# A minibinder against an archaeal HIT family protein

The surface we are looking at today belongs to a HIT family protein from Archaea. It takes in the target's N-terminal stretch with its short helix, a few nearby loops and parts of two strands, and it was covered by a minibinder of 68 residues.

The target: MKECVFCKIADKKLQASIVYEDKDFIAILDGNPNTEGQTLVLTKKHYSSYVFNLPEEVYTRLLLVSKKVAKILEKGLKVKRVAMVFEGQGVDHIHTKLYPMHKINDKKFGELSGGVYFEKYPGYITTLVGHPIDQKNKDKILKKILKNNDLK

The starting binder: GEETVEEFISSFRAYFKANTGGEKLPTKDAVKLMKEHIKILKEKYGKTYTEDELEEMLDRVLLEFVRV

Here is the predicted structure of the unmutated complex.
């Protein structure tokens, strides 16, 4: 039994709401959207879901198709911007997540009052602001990153 | 049949909620739970499934219980 839902969608064994399709890619509406028009851009061929392990040709083409799909969403939903995420911890088949940004100019008071910080991945990512970090701890982190890469 | 798959999915919803609290899982974990539930149903109630039924059950689990 094939256990990959995205392979089954690409093979047309499972139905999906198709936003865009070509020879090597398919874009579908997310089945559990957190905003109207949330869309997934899939490769038809199975690649593992960590985007930075893709062959460079596939990586480049996926980014270009994702841009094209984002432009389709902009025009179709009348939004000015689309956010793009690669996460991939649920389904191990590479996909872009696209989030239309609705009503950006309808600013309302109500921002979150607390920061967020994750010592370990909690099952999702967020762009919410975290807590301030002092220079001493920033320097320690920077040194670790540069040392392990011989960048000084 | 279709009735058999619906019985399985109804039963699996309860099993899934009991084991995960309703939180969707990565593919491998959701499929592991499906296989465990199939084994339990076989051992307790003698239930078996055709290959076509198993494939439809897998499709339903992939669509409903897997985190994207």
């Amino acid at each position: 039994m094939k256990e990959c839902v995205f392979c089954k969608i690409a093979d047309k064994k499972l139905q999906a709401s198709i936003v865009y399709e070509d020879k090597d890619f398919i874009a579908i509406l997310d089945g559990n959207p957190n905003t109207e028009g949330q869309t997934l851009v899939l490769t038809k061929k199975h690649y593992s879901s960590y985007v930075f392990n893709l062959p460079e040709e596939v990586y480049t083409r996926l980014l270009l198709v994702s841009k094209k799909v984002a432009k389709i969403l902009e025009k179709g939903l009348k939004v000015k911007r689309v956010a793009m995420v690669f996460e991939g911890q649920g389904v191990d088949h590479i996909h872009t997540k696209l989030y239309p940004m609705h009503k950006i100019n309808d600013k309302k008071f109500g921002e979150l009052s607390g920061g967020v910080y994750f010592e370990k991945y909690p099952g999702y990512i967020t762009t919410l602001v975290g807590h301030p970090i002092d220079q001493k701890n920033k320097d320690k982190i920077l040194k670790k990153i540069l040392k392990n890469n011989d960048l000084k | 049949g279709e009735e058999t798959v619906e019985e399985f999915i109804s039963s699996f919803r309860a099993y899934f909620k009991a084991n995960t609290g309703g939180e969707k899982l990565p593919t491998k974990d959701a499929v592991k739970l499906m296989k465990e539930h199939i084994k339990i149903l076989k051992e307790k109630y003698g239930k078996t499934y055709t290959e076509d039924e198993l494939e439809e059950m897998l499709d339903r689990v992939l669509l409903e219980f897997v985190r994207v």

Every structure and every verdict on binding you will hear about was computed, and none was measured.

In the starting model, the binder's K24 hydrogen-bonded to target N32, and its P26 lay against target G90. Its second helix supplied T27, V31 and K35, which met target G90 and E3. Its third helix laid L58, D59, L62 and L63 along the target's N-terminal stretch, and its tail, R67 and V68, reached target V91, F6, L40 and K97.

Each variant was made from the best design so far, which I will call the reference, and was compared with it. At the outset, that was the starting binder. Mutations always refer to the binder.

## The G90 loop and the N-terminal helix

The interaction made by the P26G+E55A variant was predicted to lose strength against the reference. P26, in the loop before the binder's second helix, had rested on target G90, and glycine only grazed it. In the third helix, E55 had brushed target M1 and K8, while alanine made no lasting contact. Binder T27 gained packing against target E3, and binder V68 against target V91, without making up the difference. Losing proline's rigid ring is a plausible cause, but the two mutations cannot be separated here.

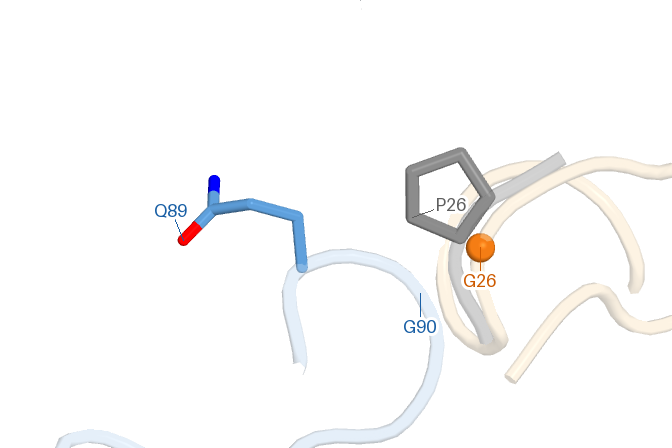
P26G beside target Q89 and G90, with the old side chain in gray, the new one in orange and the target's residues in blue. The close-ups each come from a single predicted structure, whose polar contacts are dashed; some don't hold up in repeat predictions, and the text doesn't count them.

With D59A, predicted engagement of the target waned. In the binder's third helix, D59 had packed against target K8 and L14 and formed a salt bridge with K8. Alanine kept only the L14 contact. Since this was a lone mutation, we can reasonably infer that a polar partner for that lysine was worth having.

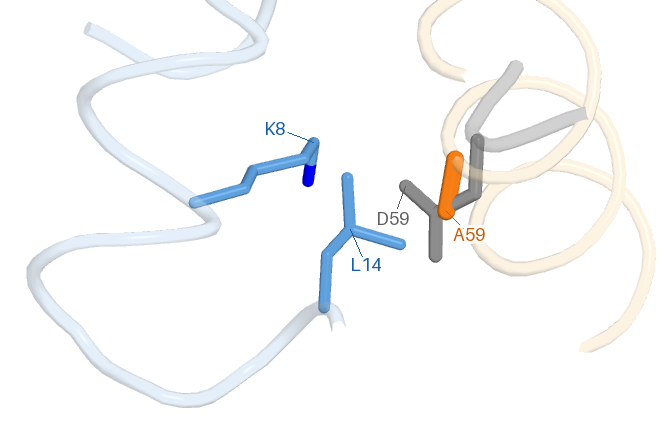
D59A with target K8 and L14.

Once T27F was present, the binder's modelled hold on the target loosened sharply. T27, at the start of the second helix, had shared a backbone-to-backbone hydrogen bond with target G90. The phenylalanine variant could not be placed on the target with confidence, so I have no new contacts to show you. Where two backbones come that close, an aromatic ring may simply lack room.

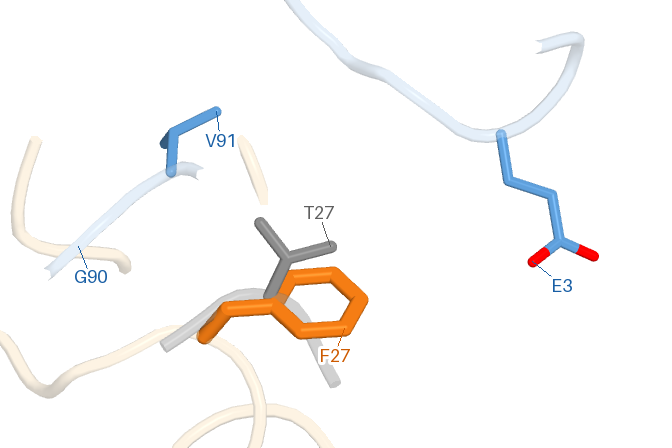
T27F with target E3, G90 and V91.

The T27I+V31N variant was predicted to interact far more weakly than the reference. Isoleucine has roughly threonine's branched shape but lacks its hydroxyl. One turn along the helix, asparagine put a polar group where V31 had leaned on target E3. Again no reliable bound arrangement emerged, and either mutation, or both, could have been responsible.

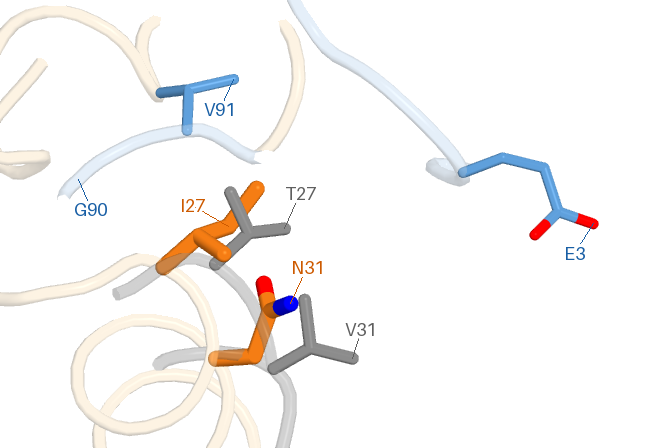
T27I+V31N with target E3, G90 and V91.

## The binder's tail and third helix

For R67Y, computed engagement persisted essentially unchanged. R67, in the tail, had made a backbone-to-backbone hydrogen bond with target V91. Tyrosine preserved it, hydrogen-bonded to target E87, and packed against E87 and G90, while binder L58 lost touch with target M1. Notice that the added contacts brought no net predicted gain. The arginine side chain seemed dispensable, as you might expect of a residue bonding through its backbone, but the mutation was not carried forward.

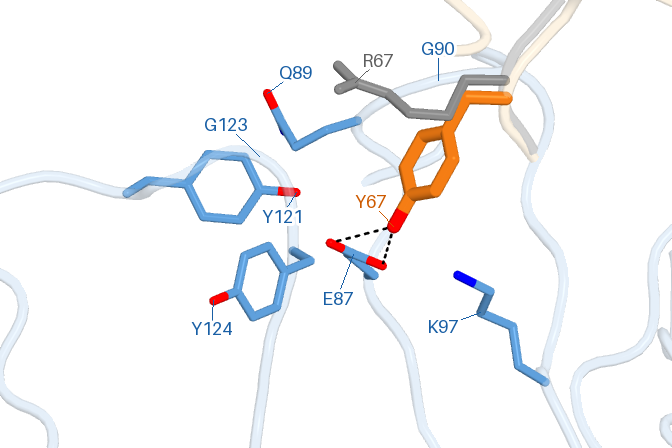
R67Y among target E87, Q89, G90, K97, Y121, G123 and Y124.

With L54M+E55K in place, the predicted hold loosened. Both positions lay in the third helix at the rim of the interface, where L54 had grazed target M1, and E55 had grazed M1 and K8. Neither replacement made a steady contact. Binder L63 picked up target V5, and binder L58 let go of M1. Reversing a charge near the target's lysines may have been unfavorable, though the methionine could have contributed too.

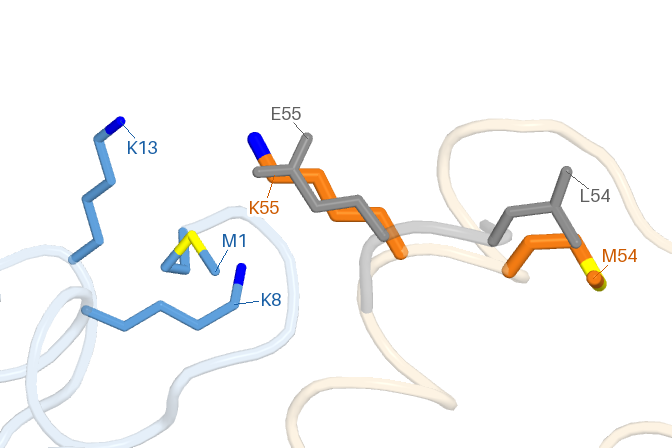
L54M+E55K with target M1, K8 and K13.

The interaction made by the D59N+V68I variant kept about the strength of the reference in the prediction. Asparagine traded the salt bridge to target K8 for a hydrogen bond and still packed against K8 and L14. At the binder's C-terminus, isoleucine did what valine had done, lying against target F6 and L40 while its backbone hydrogen-bonded to K97. Set beside D59A, this suggested that a neutral polar group could serve at position 59, although V68I might have masked a small cost. The reference stayed as it was.

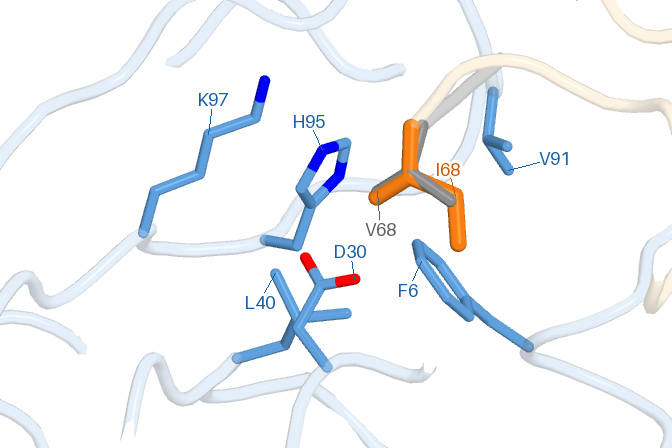
V68I among target F6, D30, L40, V91, H95 and K97.

Engagement by the L62T+R67K variant was predicted to wane. L62 had reached from the third helix to target E3, V5 and K8, and R67 had bonded to the backbone of target V91. The variant's position on the target was uncertain. I would suspect L62T, because threonine is shorter, more polar and less at home in a helix, and because position 67 had tolerated tyrosine. Neither mutation was tested alone, however.

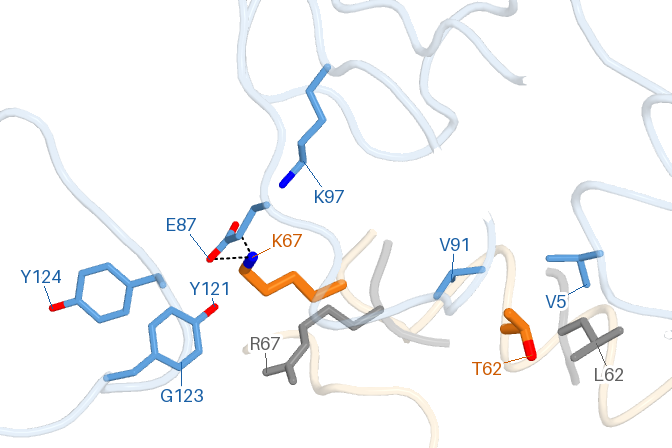
L62T+R67K with target V5, E87, V91, K97, Y121, G123 and Y124.

## Around G90, E3 and K8

When P26W was introduced, the modelled hold loosened greatly. Proline had fitted against target G90, whereas tryptophan left no trustworthy model of the complex. Both replacements at this position gave up the ring that restrains the binder's loop, and tryptophan added considerable bulk. My inference is that this spot favored something compact and rigid.

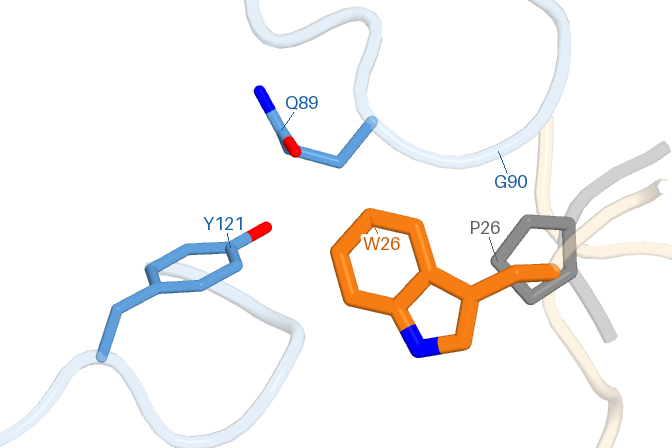
P26W with target Q89, G90 and Y121.

The interaction made by D59Q+R67L lost predicted strength against the reference. The original residues had supplied the salt bridge to target K8 and the backbone bond to target V91, and with no dependable placement we cannot say what became of either. Glutamine is one carbon longer than aspartate or asparagine and may have put its polar end out of position. Leucine in the tail remains an equally possible cause.

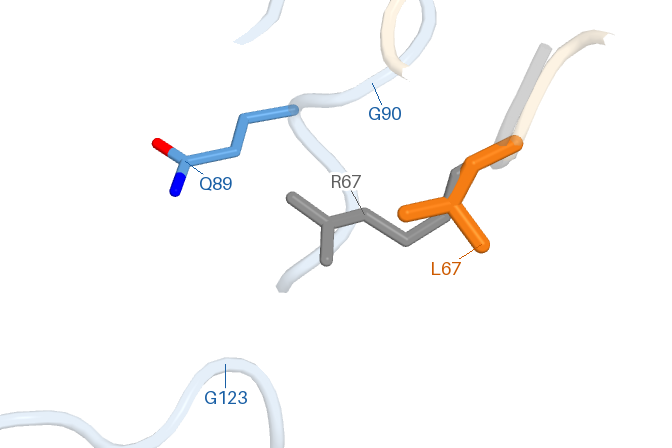
R67L with target Q89, G90 and G123.

For V31Y, engagement waned in the prediction. Valine had packed against target E3, but tyrosine found no stable contact. The effects spread: binder K35 lost its salt bridge to E3, binder L58 lost target M1, and the backbone of binder V68 switched its hydrogen bond from target K97 to H95. The larger ring probably nudged the binder out of its original seat.

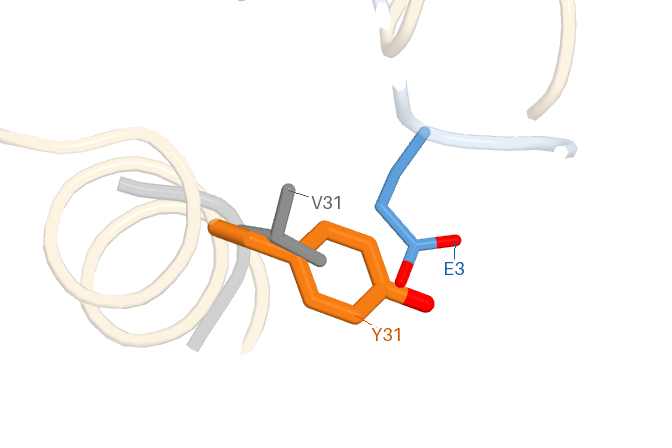
V31Y with target E3.

Given L54Y+E55D, the computed hold stayed about the same. Tyrosine gave up leucine's faint contact with target M1, and binder L58 lost M1 as well. Aspartate, in place of a glutamate that had only brushed the target, formed a salt bridge with target K2. That fitted a preference for an acid at position 55, since the alanine and lysine variants had both fallen back, but each of those also carried a second mutation. This pair was not kept.

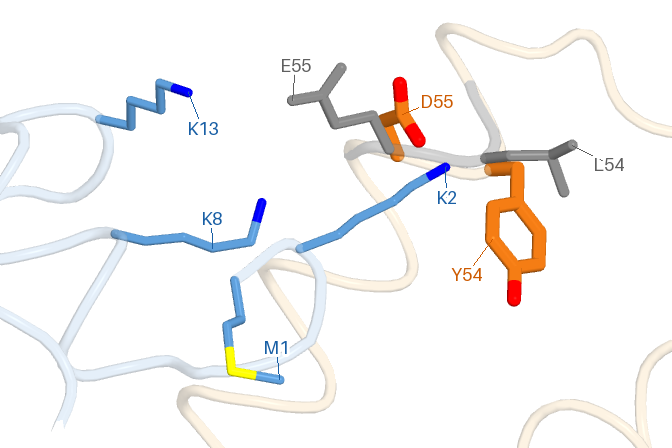
L54Y+E55D with target M1, K2, K8 and K13.

The L58E variant was predicted to lose a great deal of strength against the reference. L58, in the third helix, had packed against target M1 and E3, and with glutamate there was no convincing placement on the target. The likely trouble was twofold: a hydrophobic side chain was removed, and a negative charge arrived beside the already negative E3.

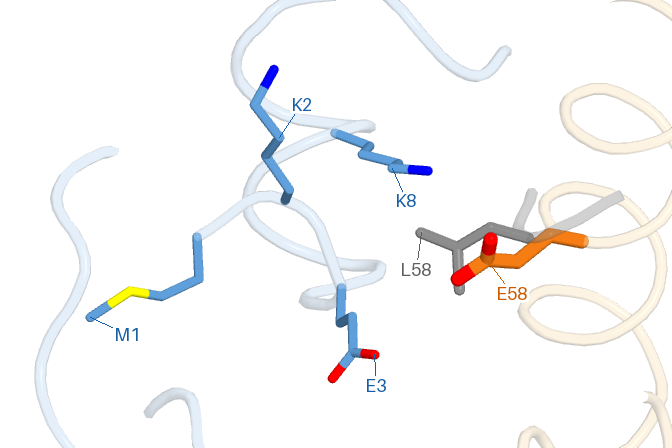
L58E with target M1, K2, E3 and K8.

## The L14 edge and the binder's second helix

Engagement by the K47L+L63V variant was predicted to intensify, and it became the new reference. Position 47, in a binder loop, had no steady contact with the target as either lysine or leucine. In the third helix, valine packed against target L14 just as L63 had. The one addition was a salt bridge from binder E55 to target K13. These contacts do not really explain the gain, and we cannot assign it to either mutation. Both were carried forward.

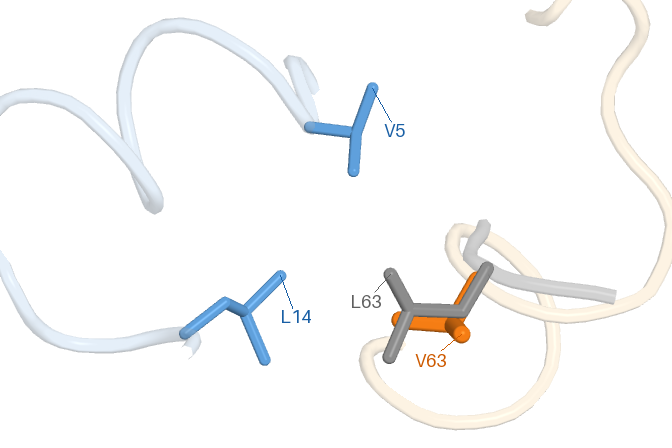
L63V with target V5 and L14.

With K35L added to that reference, the predicted hold loosened drastically. K35, in the second helix, had formed a salt bridge with target E3. Leucine cannot offer a charge, and the variant could not be positioned with any certainty. This single mutation suggested that E3 needed a positive partner in addition to the packing around it.

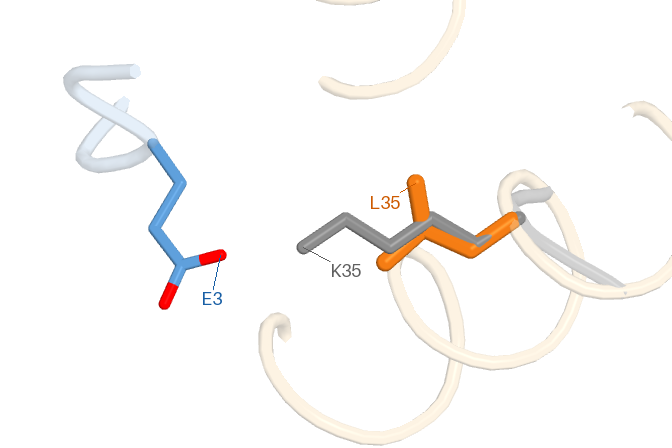
K35L with target E3.

The interaction made by the T27N variant, also built on K47L+L63V, gained greatly in predicted strength, and it became the reference. Asparagine kept threonine's backbone bond with target G90, added hydrogen bonds to the backbone of target E3 and V5, and packed against V91. Binder L58 gained a contact with target K8, while the bridge from binder E55 to target K13 disappeared.

Recall that phenylalanine and isoleucine, the latter alongside V31N, had fared very poorly here. The site appeared to reward a small polar side chain able to reach exposed backbone. Asparagine's amide can both donate and accept hydrogen bonds, and it let one residue link the target's N-terminal stretch with the G90 loop.

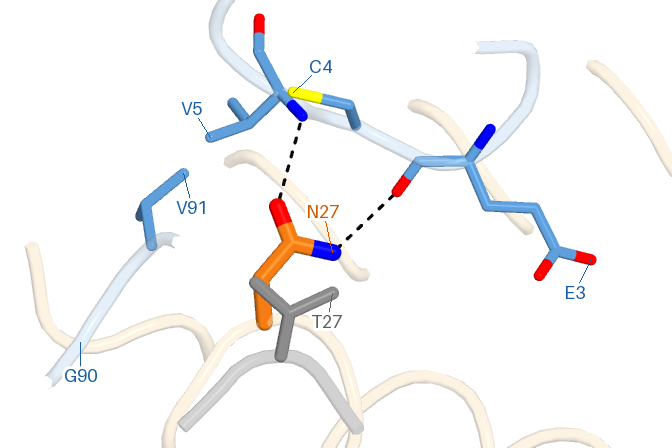
T27N with target E3, C4, V5, G90 and V91.

## What this surface asks of a binder

The best design overall carried T27N+K47L+L63V. It was predicted to bind far better than the starting binder, and its interface was modelled with confidence.

Its sequence: GEETVEEFISSFRAYFKANTGGEKLPNKDAVKLMKEHIKILKEKYGLTYTEDELEEMLDRVLVEFVRV

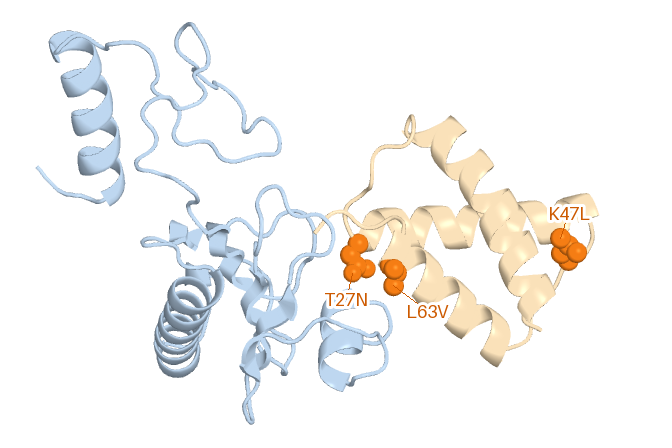
The whole final complex, with the target in pale blue, the binder in pale orange and the side chains that differ from the start as orange spheres.

So what did the predictions favor? At the center, they favored asparagine at binder position 27, bonding to the backbone of target E3, V5 and G90, with a compact proline beside it at 26. Around target E3, they favored a small hydrophobic residue at 31, a positive charge at 35 and leucine at 58. Target K8 was best served by a short polar residue at 59, aspartate or perhaps asparagine, and in the final model the glutamate at 55 also formed a salt bridge with it.

Hydrophobic side chains completed the modelled interface: binder L62 on target V5 and K8, binder V63 on target L14, and valine or isoleucine at 68 on target F6 and L40, with its backbone bonded to K97. Binder K24 kept its hydrogen bond to target N32, though it was never varied.

The predictions argued against aromatic bulk at 26, 27 and 31, against an acid at 58, and against removing the partners of target E3 and K8. Extra contacts at the rim, from positions 55 and 67, were not enough in themselves to improve predicted binding. The largest predicted gain came from a small polar side chain that met the target's backbone.